# Side-chain replacements in a nanobody designed against an acylphosphatase

The target was the acylphosphatase of Niastella yeongjuensis.

Target sequence: MEQTISITVIGLVQGVYYRQSTKEKALELGISGIVKNLPNGNVHILATGTAHQLDELVHWCKQGPPHAKVNSVNVEPMEKQVFMSFVIQRS

Starting nanobody, numbered sequentially along the chain: DVQLVESGGGLVQPGGSLRLSCAASESTGDFYFWAWYRQGPGEQRELVAVIFLSGHTEYADSVKGRFTISRDNAKNMVYLLMSNLRPEDTAVYYCNRNTSGPWGQGTQVTVSS

Predicted starting complex, target first:
């Protein structure tokens, strides 16, 4: 059974390939959703997947790509949403 | 196809405690998060507490320090321990692994002097 979560990544996470790396990890896991940069410097993700898929994505988000410096990862439950794939949203 | 049965509600005096239980017909470990919601008279249903697969929990500001969510995946149970209850906690309480339903019947908590 799939659920949707909101993930907010706080830190030095823009300009370090975080969004592209998130897309690659999400597709590897079989997760659908979106990732975007926020004006405040954070990265925001909406992710739909199974419990194991989402747990693995959140775990990965705490590390991110090699040049990211992740300070915190905040997760919120969301209304289930259906996405066709996983994409980077340009605002 | 998940059946949700909330129990443990009742009438209590201010300052009292209750432990709510949520029995699910499917494995609670198959879900990344479980949550408790409540709906007071004439109010919209609001999120009260959430527990994630990692064991991390989050709470509404109005209940922080007083309520504790937990889950026991071996028993397919989710719990809400409520302490230092106040009249404003009066509501029907629901568990869910969705934010929009389907909902169980809920369990009534009434806090009055």
């Amino acid at each position: 059974m799939e659920q949707t979560i909101s993930i907010t990544v706080i830190g030095l996470v823009q300009g370090v390939y975080y969004r592209q790396s998130t897309k690659e990890k999400a597709l590897e896991l079989g997760i659908s959703g979106i990732v975007k940069n926020l004006p405040n410097g954070n990265v925001h993700i909406l992710a739909t997947g199974t419990a194991h898929q989402l747990d693995e994505l959140v775990h990965w988000c705490k590390q991110g790509p090699p040049h990211a410096k992740v300070n915190s990862v905040n997760v919120e439950p969301m209304e289930k949403q259906v996405f066709m794939s996983f994409v980077i949203q340009r605002s | 196809d998940v059946q949700l049965v909330e129990s443990g509600g009742g009438l209590v005096q201010p300052g009292g405690s209750l432990r709510l239980s949520c029995a699910a017909s499917e494995s609670t470990g198959d879900f990344y998060f479980w949550a408790w919601y409540r709906q007071g008279p004439g109010e919209q249903r609001e999120l009260v507490a959430v527990i994630f697969l990692s064991g991390h929990t989050e709470y509404a500001d109005s209940v922080k320090g007083r309520f504790t969510i937990s889950r026991d995946n071996a028993k397919n149970m989710v719990y809400l321990l409520m302490s230092n209850l106040r009249p404003e906690d009066t509501a029907v309480y629901y568990c869910n692994r969705n934010t929009s339903g389907p909902w169980g019947q809920g369990t009534q908590v009434t806090v009055s002097s």

All structures and binding outcomes described here were predicted by computer, not measured.

1. The replacement F31P, in the binder's CDR1, made predicted affinity fall sharply. The phenylalanine had rested against target M1 and Q3, whereas the proline variant could not be placed reliably on the target. Proline both removes the aromatic ring and constrains the backbone, and either effect may have been responsible.

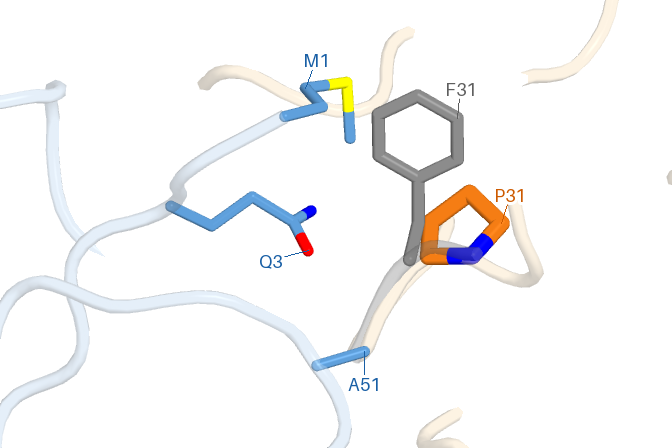
Binder F31P beside target M1, Q3 and A51, with the old side chain in gray, the new one in orange and target residues in blue. Here and below, any dashes link polar atoms that lie close in one sampled model; some don't hold up in repeat predictions, and the text doesn't count them.

2. In CDR3, T99L was predicted to be harmless but brought no gain, so the starting design remained the parent. Threonine had touched target P77, M78 and E79, forming hydrogen bonds to both the backbone and the side chain of E79. Leucine lay against M78 and E79 without these bonds, which suggested that they were dispensable or that added nonpolar surface made up for them.

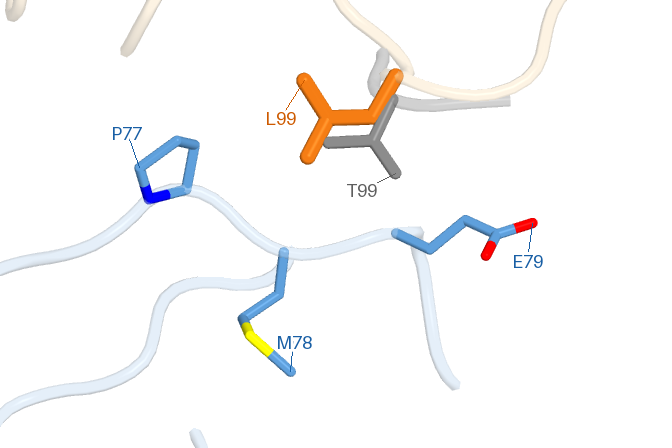
Binder T99L with target P77, M78 and E79.

3. With F52A in CDR2, the design ranked far worse than the parent. The ring had covered target V75 and P77, and without it no dependable binding arrangement emerged. A methyl group was probably too small to shield this hydrophobic patch.

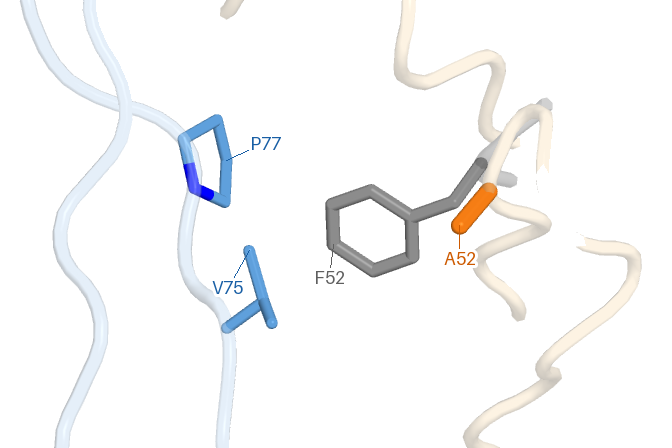
Binder F52A next to target V75 and P77.

4. T99H left predicted affinity about where it was and was not kept. Histidine preserved the contacts with target P77, M78 and E79, but exchanged the hydrogen bonds to E79 for one to the backbone of P77. Together with the leucine result, this implied that binder position 99 could meet this stretch of the target in several ways.

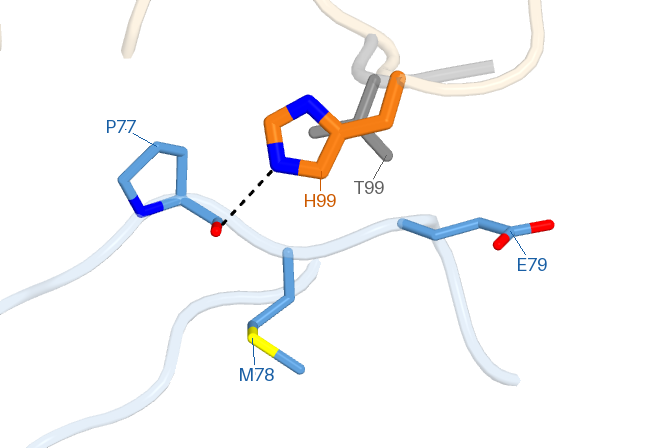
Binder T99H alongside target P77, M78 and E79.

5. The CDR1 replacement Y32R came out far behind in the prediction. Tyrosine had sat against I5 on a target strand and the helical residues A51, L54 and D55, while its backbone formed a hydrogen bond to target Q3. The arginine variant had no well-defined placement. A flexible, charged side chain presumably suited this largely nonpolar site poorly, despite the nearby aspartate.

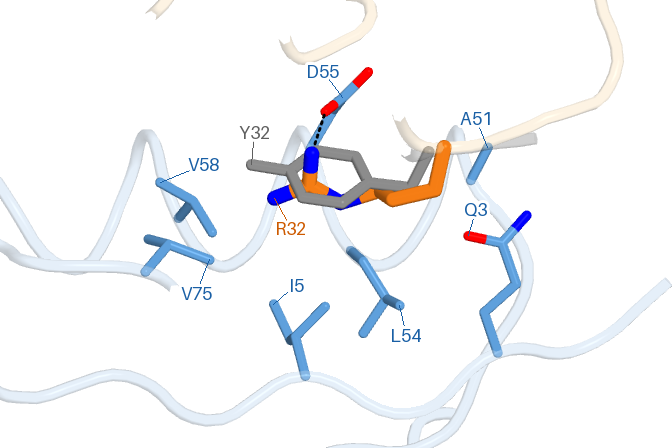
Binder Y32R among target Q3, I5, A51, L54 and D55.

6. Predicted affinity was much lower with Y32F. Phenylalanine retained the ring that had met target I5, A51, L54 and D55, yet the complex could no longer be modelled with confidence. This pointed to a role for the tyrosine hydroxyl, although the parent's contacts, which included only a backbone hydrogen bond at this position, did not explain it.

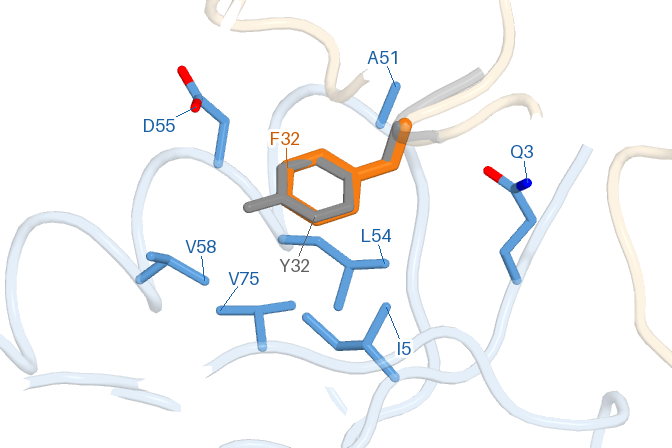
Binder Y32F with target I5, A51, L54, D55, V58 and V75.

7. S100F, in CDR3, was predicted to be very harmful. Serine had made a hydrogen bond to target E79, and the variant's position on the target was uncertain. A bulky ring with no hydrogen-bond donor was probably a poor partner for the carboxylate.

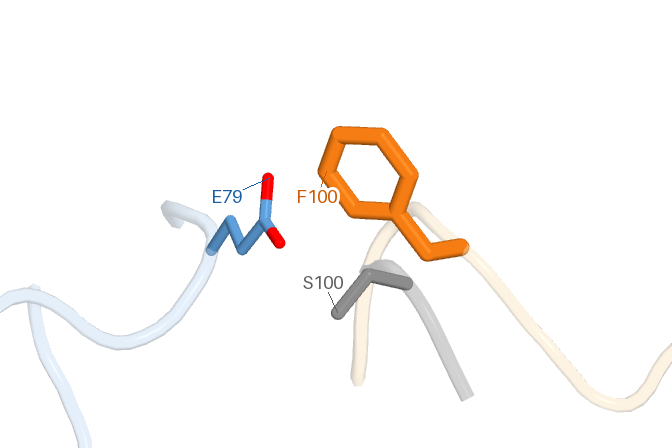
Binder S100F near target E79.

8. Predicted affinity rose with R97I in CDR3, and this design became the parent. Isoleucine kept the hydrogen bond from its backbone to target Q3 and added a contact with target M1. Elsewhere, binder V2 also came against M1, and binder N98 gained a hydrogen bond to the backbone of target K80. A compact hydrophobic side chain probably suited the methionine better than arginine had, and may have helped the neighbouring residues settle.

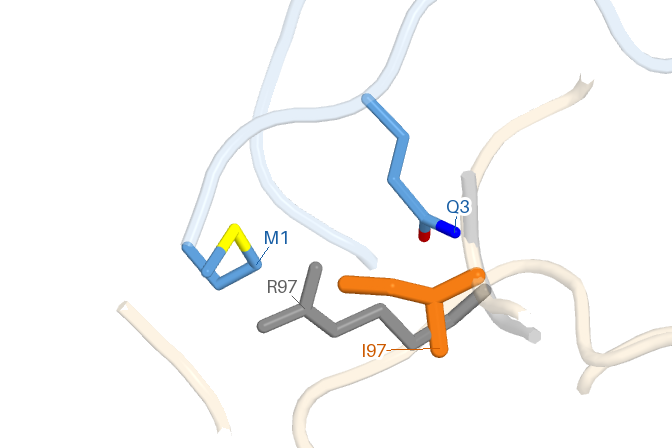
Binder R97I beside target M1 and Q3.

9. Against the new parent, Y32Q ranked far worse. Glutamine held the backbone hydrogen bond to target Q3 and still reached A51 and L54, but no longer met I5 or D55. The bond from binder N98 to target K80 also disappeared. A slender polar side chain apparently could not fill the space occupied by tyrosine.

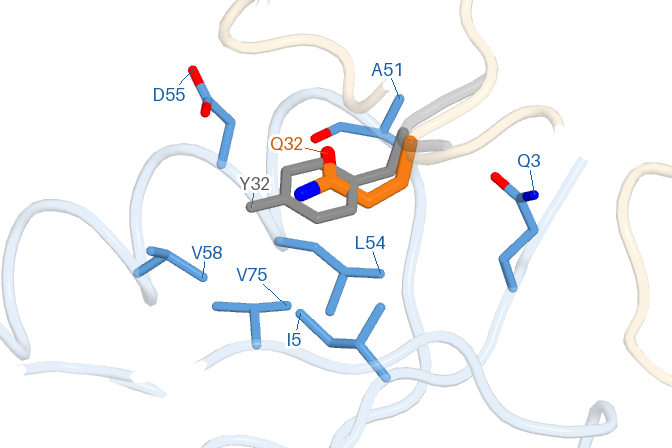
Binder Y32Q among target Q3, I5, A51, L54 and D55.

10. D30I, in CDR1, came out far ahead in the prediction and was carried forward with R97I as the parent. Aspartate had only grazed target M1 and A51, whereas isoleucine sat against A51. Binder N98 gained a contact with target E79, while binder I97 lost its contact with M1. The benefit plausibly came from exchanging a charge, which is costly to strip of water, for a hydrophobic group beside the alanine.

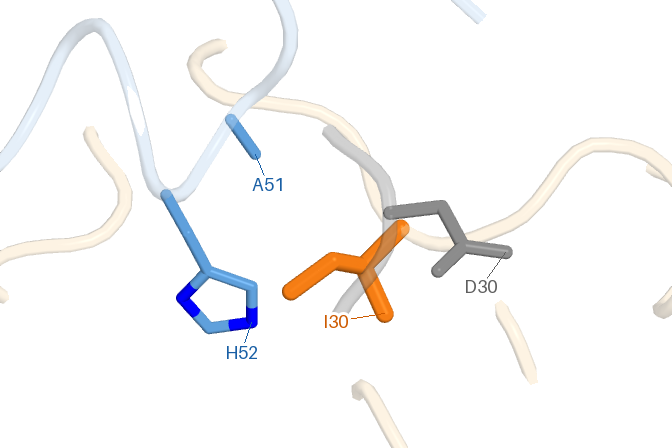
Binder D30I next to target A51 and H52.

11. The CDR3 replacement N98P lowered predicted affinity steeply. Asparagine had lain against target E79 and bonded to the backbone of K80, but the proline variant gave no trustworthy complex. Proline cannot donate a hydrogen bond and may also have distorted the loop, and this step did not separate the two effects.

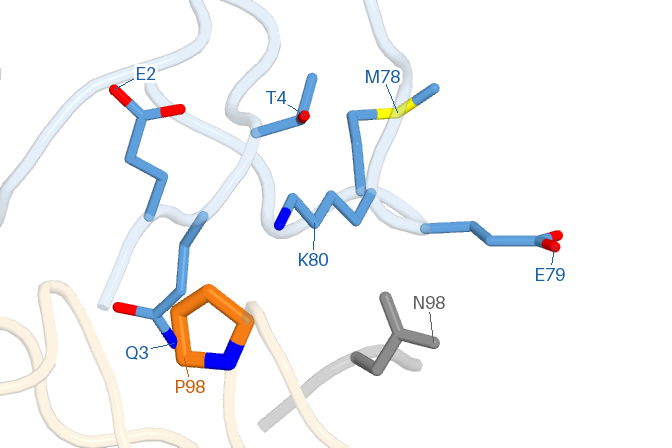
Binder N98P, superimposed on the parent's pose, with target Q3, M78, E79 and K80.

12. Y32P was predicted to be highly harmful. Tyrosine had joined a backbone hydrogen bond to target Q3 with contacts to I5 and the helix, and with proline the binding mode was left unresolved. The likely causes were the missing phenolic side chain and a backbone that had become rigid and lost its amide hydrogen.

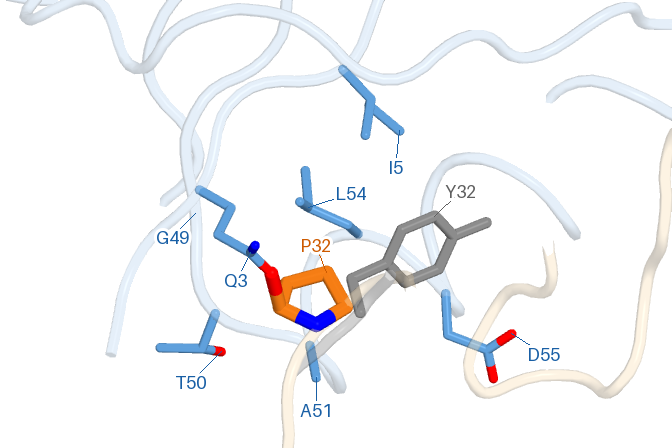
Binder Y32P with target Q3, I5, A51, L54 and D55.

13. With Y32H, predicted affinity was lower, though the drop was smaller than for the other replacements of this tyrosine. Histidine kept the backbone hydrogen bond to target Q3 and the contacts with I5, A51, L54 and D55, so no lost contact accounted for the result. As an aromatic ring bearing polar atoms, it may have been a partial mimic of tyrosine with a shorter reach.

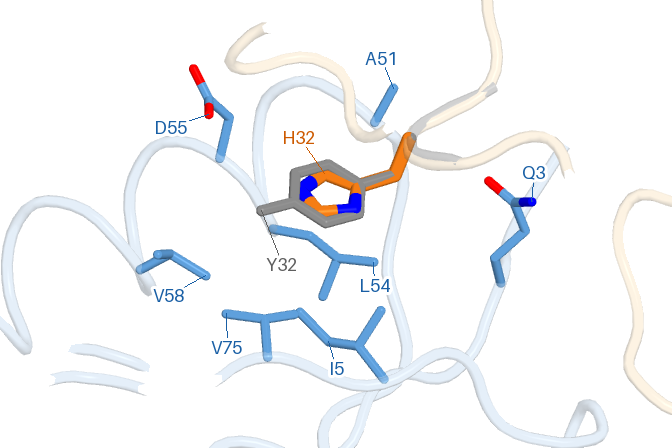
Binder Y32H amid target Q3, I5, A51, L54 and D55.

14. S100D ranked far worse than the parent. Aspartate touched target E79 but did not reproduce serine's hydrogen bond to it. Repulsion between the two carboxylates probably added to that loss.

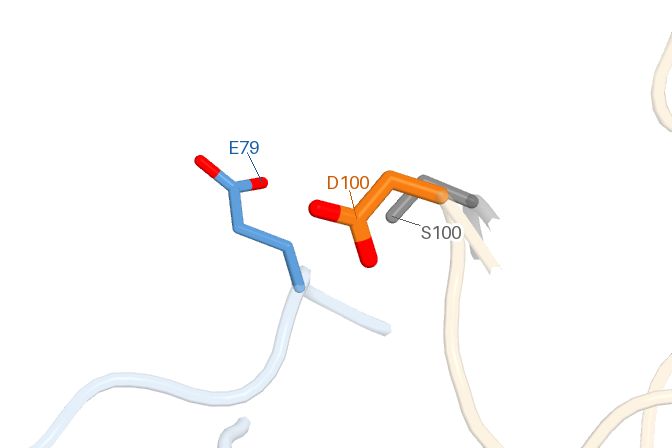
Binder S100D beside target E79.

15. In CDR1, F31L came out about level in the prediction, and the parent was retained. Leucine met target M1 and Q3 as phenylalanine had. Binder T28 gained a contact with M1, while binder I30 lost its contact with target A51. Position 31 therefore seemed not to need an aromatic ring, and the earlier gain from D30I may not have rested on the A51 contact alone.

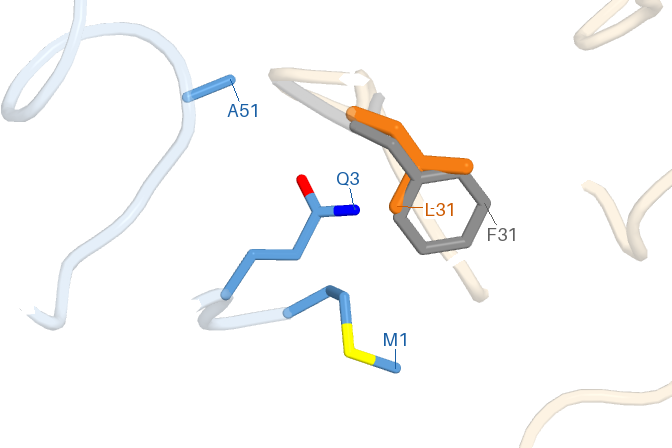
Binder F31L with target M1, Q3 and A51.

16. Predicted affinity fell a long way with S100Y. Tyrosine leaned on target E79 without forming serine's hydrogen bond, and binder N98 lost its own contact with E79. A hydroxyl alone thus appeared insufficient. Taken with phenylalanine and aspartate, the result suggested a need for a small donor close to the backbone.

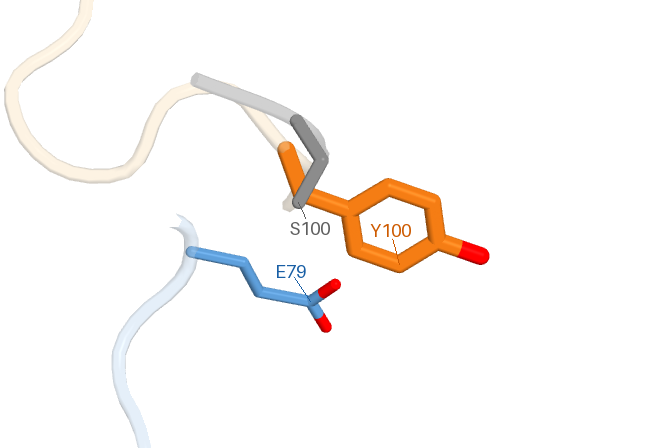
Binder S100Y near target E79.

17. The CDR1 replacement F33P put the design far behind the parent in the prediction. Phenylalanine had contacted target Q3, I5 and P77 and formed a hydrogen bond to Q3 through its backbone. No reliable placement was found for the variant, probably because proline removed the ring, disturbed the backbone pairing, or both.

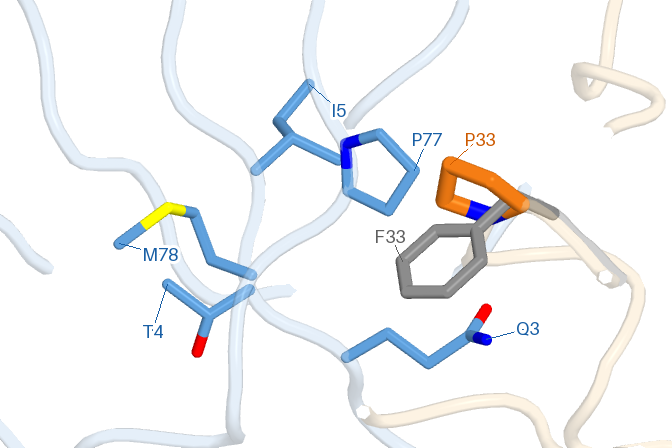
Binder F33P, superimposed on the parent's pose, with target Q3, T4, I5, P77 and M78.

The best design carried D30I and R97I. Its predicted affinity was far higher than that of the starting nanobody, and its interface was modelled with confidence.

Final sequence: DVQLVESGGGLVQPGGSLRLSCAASESTGIFYFWAWYRQGPGEQRELVAVIFLSGHTEYADSVKGRFTISRDNAKNMVYLLMSNLRPEDTAVYYCNINTSGPWGQGTQVTVSS

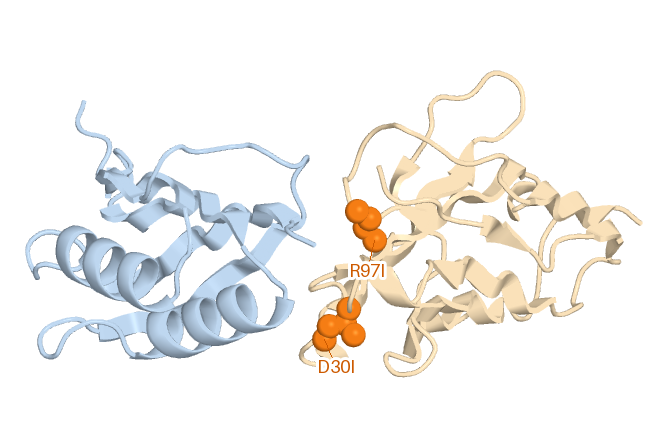
The whole final complex, with the target in pale blue, the binder in pale orange and the side chains of binder I30 and I97 as orange spheres.

Overall, the predictions favored a binder with an aromatic core: Y32 against target I5 and the helical A51, L54 and D55, F33 against target I5 and P77, and F52 over target V75 and P77. Backbone hydrogen bonds from binder positions 32, 33 and 97 tied this core to target Q3. Binder V50 and L53 added flanking contacts but were never varied. Isoleucine was preferred to the original charged residues at positions 30 and 97, while the target loop at E79 and K80 was met by the small polar binder residues N98 and S100.

There was latitude at binder position 31, which accepted leucine, and at 99, which accepted leucine or histidine. The predictions disfavored every tested substitute for Y32, even phenylalanine, along with alanine at 52, a bulky or acidic side chain at 100, and proline at 31, 32, 33 or 98.